Editing an antibody Fv against DksA

The target was the RNA polymerase-binding transcription factor DksA from Planctomycetota, possibly a single domain of it: MQDLSAIRQRLQHDLREQIQRVENFENRLRQPGDEDWEEQATQRSNDEVLQSLSVQAHEEIEQIRRAISRIDEGSYGRCARCDKPISQARLELMPYTTTCVDCA

The starting antibody Fv was: VH: EVQLQQSGAELVKPGASVKISCKASGYTFTDYRMNWVKQSRGKSLEWIGYIAPRSDYTNYNQRFKGKATLTVDKSSSTAYIQLNSLTSEDSAVYYCARESEKALGSMGYWGQGTSVTVSS VL: DIVMTQTTSSLSASLGDRVTISCRASQDIIHFLNWYQQKPDGTVKLLLYYAHYLESGVPSRFSGSGSGTDYSLTISNLEPEDIATYYCQQGYSTTATFGGGTKLEIK

Structure prediction before any mutation:
């Protein structure tokens, strides 16, 4: 039996963590570059990595927000494609999933 | 392609009710929230609320509770807004707008709008 | 409710110009900001989501920036089809709110 309140609290914690990661990446991206050529080249490489990580974190943020929304709307833990229950084991491993194994 | 087709313009008298339809096609109707947005002439867009068609869950802007009622007909993939006890303040264009699959809280696809004119 | 403010209600610019439209939120909305274009015929479309990602099919001359409470939309190389009103909207809260809009005119 799933405790939706506890799951919702964990998802909200995960959401705050990912939002903080995005803000940290974007704060780093706003800092002025160094004048040293070698450090500027390293900073450009780091900026590309930070932008890629920021995109990934935004995608996870949206997955978490959808999971919370599904809890609030009464549809969490049901497959979006076939409307069958998603297994508890799958939800414990992938709390953001919206599809059962057969529809994935 | 996602398409939202709204019903035609309405000219109504004060105190009446009106029901606007928004027929969806090109996607699985029950997978996405449907928003409704009001725009009075010369004014900004104002969010009315959304309905989640799978569960009939509704979330309203407090200013529209009692004024607007959101419903869906899943068999025809159609969302509705009913507006009650109309006054001249309700004269506006009303849009349906489906949420985006990429960003919760965004409105990725819009109907063409339905003009409602309330006059005596 | 989170109040969204676009202090510039109307803007006039020439073809080829770069214009910037500002939007301010009454609290931190953590990049949950969307931009919409409404053409004079009433047609509305999503331009940007999450402050700076372009919706599919939107030209790259549109870009978004900002964080916290302060956001902006930039249109580079202004074209005639860009005559429209531009709205910001926060998607942070479960109750969406829009800015007042900025009408862009091309002289």
């Amino acid at each position: 039996m799933q405790d939706l309140s506890a799951i919702r609290q964990r998802l909200q914690h995960d959401l705050r963590e990912q939002i903080q990661r995005v803000e940290n990446f974007e704060n780093r991206l706003r800092q002025p570059g160094d004048e040293d050529w070698e450090e500027q080249a390293t900073q450009r490489s780091n900026d590309e990595v930070l932008q890629s990580l920021s995109v990934q974190a935004h995608e996870e943020i949206e997955q978490i927000r959808r999971a919370i929304s599904r809890i609030d709307e009464g549809s969490y833990g049901r497959c979006a494609r076939c409307d069958k229950p998603i297994s508890q084991a799958r939800l414990e491993l992938m709390p953001y999933t919206t599809t059962c194994v057969d529809c994935a | 392609e996602v398409q939202l087709q709204q019903s035609g313009a309405e000219l109504v008298k004060p105190g009446a009710s009106v029901k606007i339809s928004c027929k969806a096609s090109g996607y699985t109707f029950t997978d996405y929230r449907m928003n409704w947005v009001k725009q009075s002439r010369g004014k900004s867009l104002e969010w009315i609320g959304y309905i989640a068609p799978r569960s009939d869950y509704t979330n309203y802007n407090q200013r529209f509770k009692g004024k607007a009622t959101l419903t869906v007909d899943k068999s025809s993939s159609t969302a509705y807004i009913q507006l009650n006890s109309l006054t001249s303040e309700d004269s506006a264009v009303y849009y349906c707008a489906r949420e985006s699959e990429k960003a919760l809280g965004s409105m990725g696809y819009w109907g063409q709008g339905t003009s409602v004119t309330v006059s005596s | 409710d989170i109040v969204m403010t676009q202090t510039t209600s109307s803007l006039s610019a020439s073809l080829g110009d770069r214009v910037t439209i500002s939007c301010r939120a009454s609290q931190d909305i953590i990049h949950f900001l969307n931009w919409y274009q409404q053409k004079p015929d009433g047609t509305v479309k999503l331009l940007l989501y999450y402050a700076h990602y372009l919706e599919s099919g939107v030209p790259s001359r549109f870009s978004g920036s900002g964080s916290g409470t302060d956001y902006s939309l930039t249109i580079s190389n202004l074209e005639p089809e860009d005559i429209a009103t531009y709205y910001c909207q926060q998607g942070y809260s479960t109750t969406a709110t829009f800015g007042g809009g900025t009408k862009l005119e091309i002289k």

The site ran from a helical surface bearing target I19, V22, H58 and I61, past the charged E62, R65, R66 and E73, to a loop spanning G74 to D83. The light chain lay over the first part and the heavy chain over the loop end, and they met around target R65. Binder residues are always marked heavy or light, and numbering is sequential along each chain. All structures and binding effects described here were predicted, and none was measured.

The first candidate carried heavy S55→T and outperformed the starting design in silico. In CDR-H2, threonine kept serine's hydrogen bond to the backbone of target E73 and also packed against that residue, while heavy Y57 gained contact with target D72. The extra methyl group probably improved the fit without sacrificing the hydroxyl. This became the current lead.

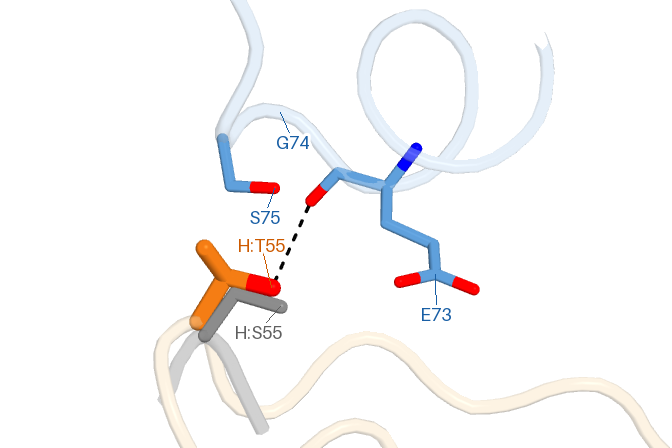
Heavy S55→T beside target E73, G74 and S75, with the old side chain gray, the new one orange and the target's residues blue. Each close-up shows one of several predicted models, with close polar atoms joined by dashes; the description keeps to bonds found in a majority of the models.

Heavy R33→Y with heavy A52→R made binding far less likely, by the model. Heavy R33 had formed a salt bridge with target E73 and a hydrogen bond to target S69, and heavy A52 had rested against the same glutamate. The candidate could not be placed reliably, so lost charge pairing and crowding are only possible explanations.

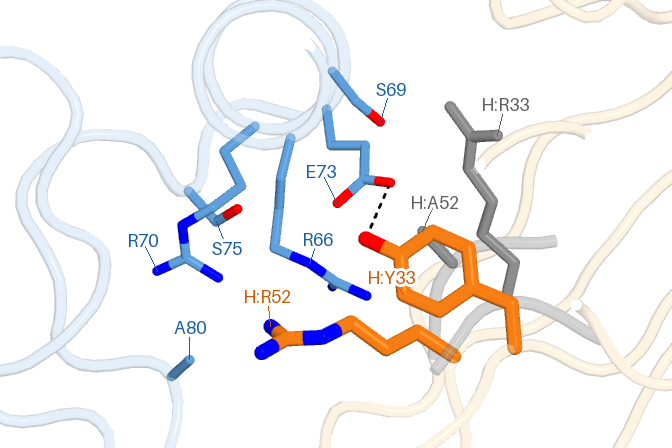
Heavy A52→R and heavy R33→Y near target S69, R70 and E73.

A candidate combining heavy T55→S and light H31→G underperformed the current lead in silico. Serine gave up the packing on target E73, and glycine in CDR-L1 lost histidine's hydrogen bond and packing with target E26. Reversing the earlier gain probably contributed, which left the cost of glycine uncertain.

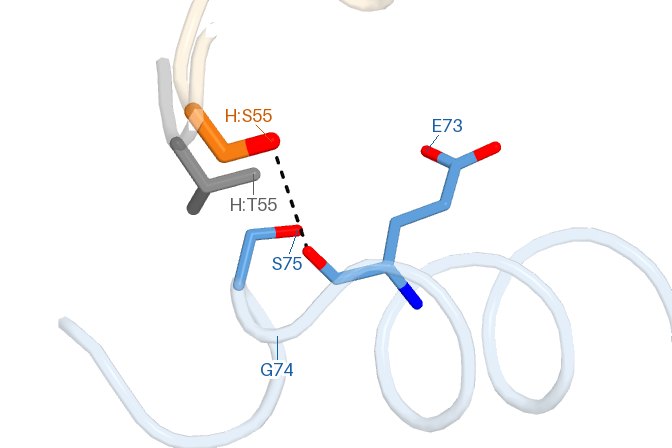
Heavy T55→S beside target E73, G74 and S75.

With heavy T55→A, heavy Y57→W and heavy A103→V, the design underperformed by a wide margin in silico. Threonine and tyrosine had both lain against target E73, while the CDR-H3 alanine only grazed target E62 and R66. No dependable structure emerged to show whether the missing hydroxyl or the added bulk mattered more.

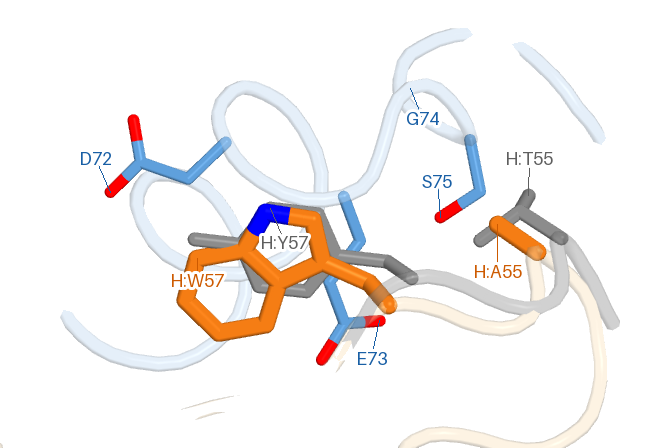
Heavy Y57→W and heavy T55→A near target D72 to S75.

The single edit light I30→S left the design far less likely to bind, by the model. This CDR-L1 isoleucine had packed against target I19, and with serine the predicted binding arrangement became uncertain. A small polar side chain presumably could not replace that hydrophobic contact.

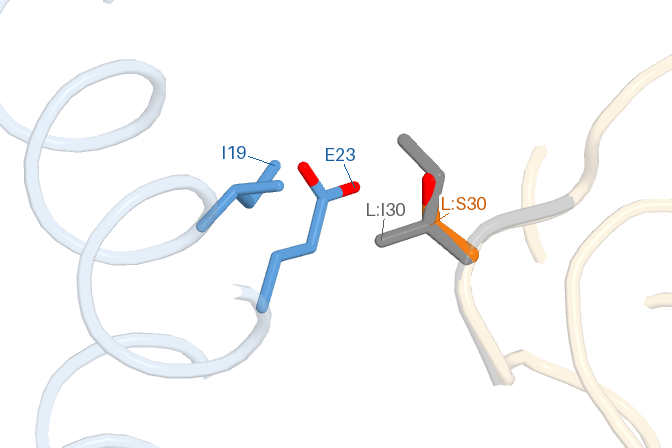
Light I30→S near target I19 and E23, with the candidate laid onto the current lead's pose.

Heavy L104→E and light Y92→N together outperformed the current lead in silico. In CDR-H3, glutamate preserved leucine's packing on target R65 and R66 and its backbone hydrogen bond to target E62, and added a hydrogen bond to target S69. An acidic side chain plausibly suited the neighboring arginines, although the edits were not separated. Light position 92 barely met target R65 before or after. Elsewhere, light Y50 gained a hydrogen bond to target R65, heavy T55 lost its packing on target E73, and heavy R54 lay against target A80 and near the like-charged R70. Both edits were carried forward.

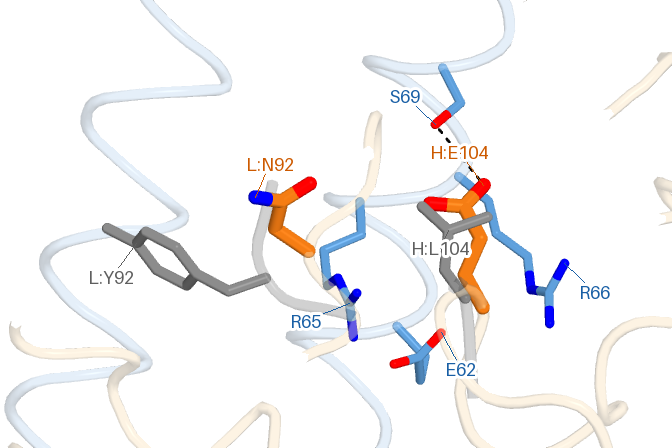
Heavy L104→E and light Y92→N with target E62, R65, R66 and S69.

The next candidate combined heavy R54→Y, light H31→F and light A51→R, and was more likely to bind, by the model. Tyrosine removed the positive charge near target R70, packed on target S75, R78 and A80, and hydrogen-bonded to target D83 and the C79 backbone. Phenylalanine exchanged a hydrogen bond to target E26 for packing against target I19, V22, H58 and I61, a largely nonpolar patch suited to an aromatic ring.

Light R51 brought a like charge near target R30, where alanine had made no lasting contact. The aromatic gains may have outweighed this, but no edit was tested alone. Heavy Y57 and heavy E101 lost contacts with target D72 and R66, respectively, and light D28 no longer sat near the like-charged target E23. All three edits entered the current lead.

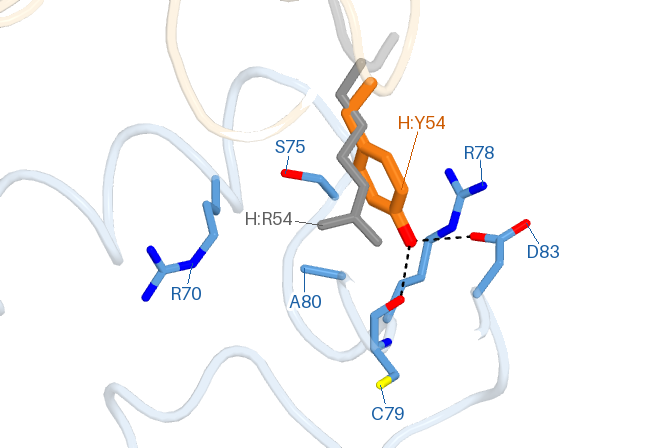
Heavy R54→Y among target R70, S75, R78, C79, A80 and D83.

Heavy D31→N, light F32→I and light Y50→L underperformed in silico as a set. Neutral asparagine lost the salt bridge to target R81, and isoleucine kept contact with target R65 but not I61. Leucine packed on target E62, giving up tyrosine's packing on target H58 and hydrogen bonds to E62 and R65. New packing by heavy T55 apparently did not compensate.

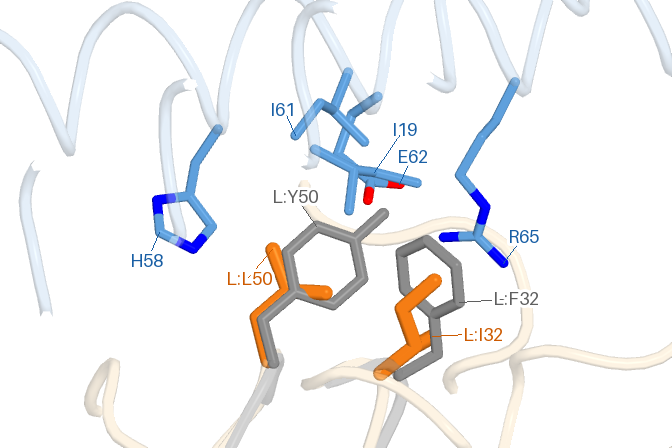
Light Y50→L and light F32→I near target H58, I61, E62 and R65.

On its own, heavy Y50→S made binding less likely, by the model. This CDR-H2 tyrosine had both packed against and hydrogen-bonded to target E73, whereas serine held no stable contact. Serine also has a hydroxyl, but was probably too short to deliver it.

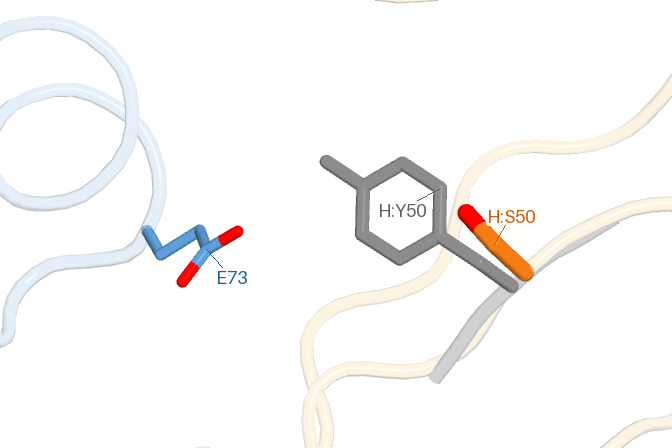
Heavy Y50→S beside target E73.

A candidate bearing heavy Y32→E, heavy T55→H and light H52→T underperformed in silico. The new glutamate formed a salt bridge with target R66, but heavy E99 lost its own bridge to that arginine, and heavy D31 lost its bridge to target R81. Histidine shifted the backbone hydrogen bond from target E73 to G74, while heavy Y54 lost its bond to target C79. Light position 52 gave up only a faint contact. The new interactions seem to have displaced established ones.

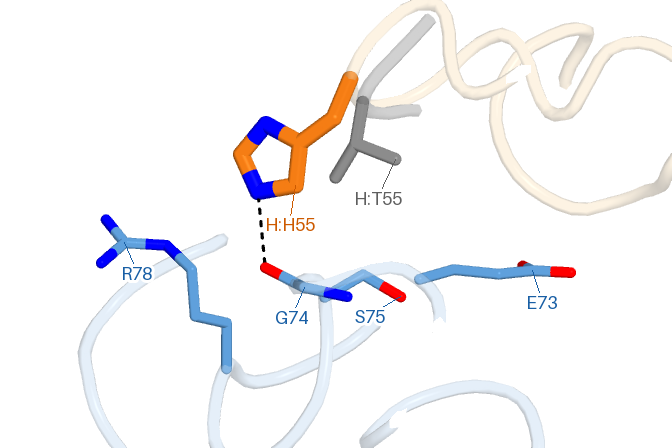
Heavy T55→H near target E73, G74, S75 and R78.

The model rated heavy Y54→N with heavy Y57→F and light I30→V less likely to bind than the current lead. Asparagine merely brushed target S75, where tyrosine had engaged much of the loop. The two conservative edits retained packing on target E73 and I19, so heavy position 54 was the likeliest cause, although heavy A52, light Y50 and light Y53 also lost packing.

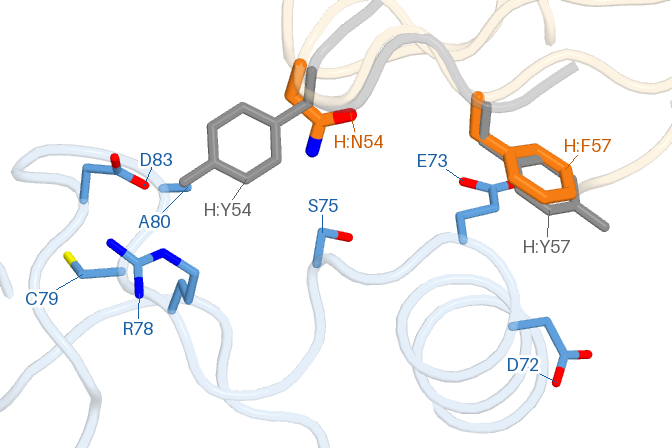
Heavy Y54→N and heavy Y57→F with target E73, S75, R78, A80 and D83.

Pairing heavy A103→G with light F32→D gave a candidate that greatly underperformed in silico. Phenylalanine had lain on target I61 and R65, while alanine had scarcely reached the target. The candidate had no trustworthy modelled complex. Placing a charge against target I61 may have been costly, and glycine may have loosened CDR-H3.

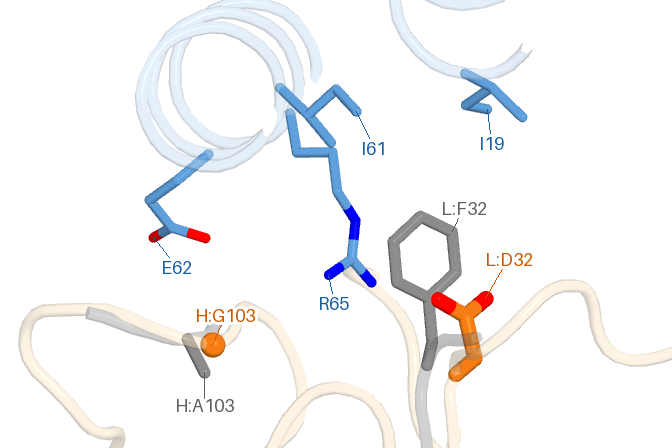
Light F32→D and heavy A103→G near target I61, E62 and R65, with the candidate laid onto the current lead's pose.

Heavy K102→L, heavy A103→N and light H52→K roughly matched the current lead in silico and were not kept. Both heavy positions stayed at the fringe of the interface. Lysine formed a salt bridge with target E26, and the heavy E101 backbone bonded to target R66. However, light Y50 lost its hydrogen bond to target R65 and heavy E104 approached the like-charged target E62, so gains and losses may have cancelled.

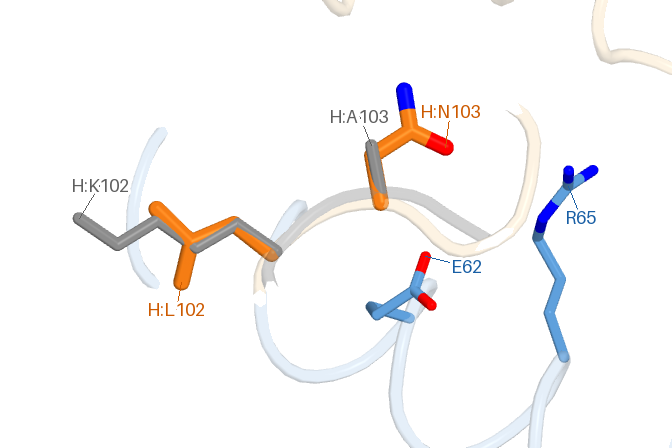
Heavy A103→N and heavy K102→L beside target E62 and R65.

After heavy S100→D and light G91→W, binding was far less likely, by the model. The original residues had used their backbones to hydrogen-bond to target R66 and R65, respectively. Tryptophan may not have fitted where glycine sat, but without a reliable structure neither edit could be singled out.

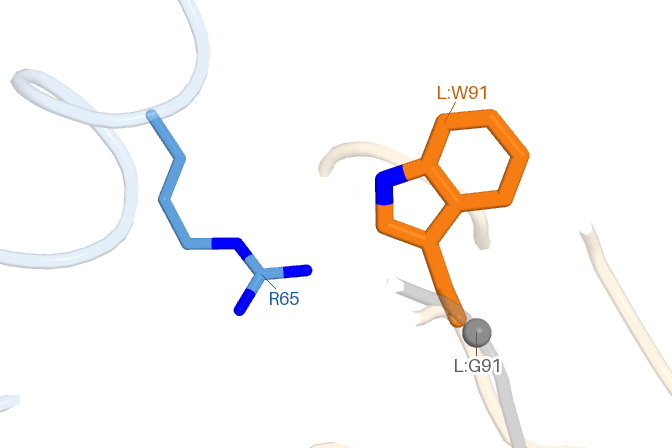
Light G91→W beside target R65.

Heavy Y54→R together with heavy E104→P underperformed in silico. Arginine kept contact with target A80 and formed a salt bridge with D83, but lost tyrosine's contacts with target S75, R78 and C79. Proline packed along the helix but lost the hydrogen bonds to target E62 and S69, consistent with its lack of a backbone NH and a polar side chain. Either edit could have contributed.

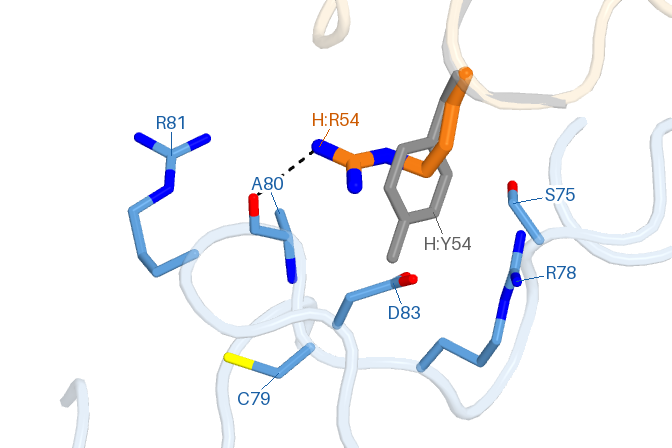
Heavy Y54→R among target S75, R78, C79, A80 and D83.

A candidate with heavy A52→G and light H52→F was less likely to bind, by the model. Glycine removed the methyl group that had touched target E73. Phenylalanine gained packing on target E26, while light Y53 lost its packing on target V55. The new contact apparently did not repay the losses.

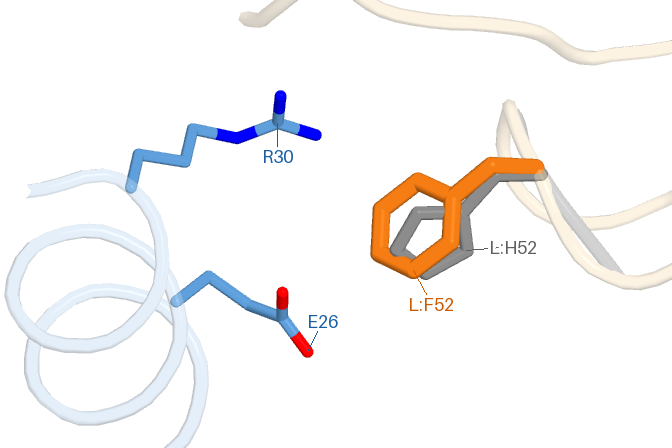
Light H52→F near target E26 and R30.

The best design overall therefore carried heavy R54→Y, S55→T and L104→E, and light H31→F, A51→R and Y92→N. It far outperformed the starting design in silico, with a confidently predicted interface.

Its sequence was: VH: EVQLQQSGAELVKPGASVKISCKASGYTFTDYRMNWVKQSRGKSLEWIGYIAPYTDYTNYNQRFKGKATLTVDKSSSTAYIQLNSLTSEDSAVYYCARESEKAEGSMGYWGQGTSVTVSS VL: DIVMTQTTSSLSASLGDRVTISCRASQDIIFFLNWYQQKPDGTVKLLLYYRHYLESGVPSRFSGSGSGTDYSLTISNLEPEDIATYYCQQGNSTTATFGGGTKLEIK

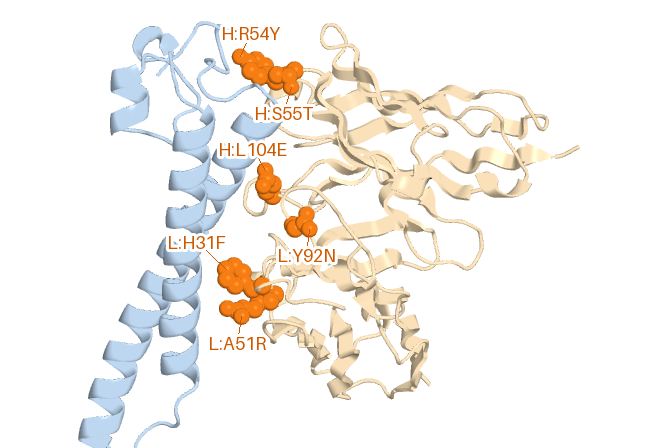
The final complex, with the target pale blue, the binder pale orange and the side chains that differ from the start as orange spheres.

The predictions favored hydrophobic side chains at light I30, F31 and F32 over the patch around target I19 and I61, with light Y50 and Y53 against target H58. Around target E73, they favored a positive charge at heavy R33, a long hydrogen-bonding ring at heavy Y50, and close contact from heavy A52, T55 and Y57. Target R65 and R66 were met by acidic heavy E99 and E104 and the backbones of heavy S100 and light G91. The target loop suited a polar aromatic at heavy Y54 and an acid at heavy D31.

Single edits supported only heavy T55, heavy Y50 and light I30, so the other preferences remain inferences. On that evidence, the predictions argued against making the light chain's hydrophobic patch polar, shrinking the contacting aromatics, putting bulky residues at heavy 52 or light 91, and adding salt bridges at the expense of existing contacts.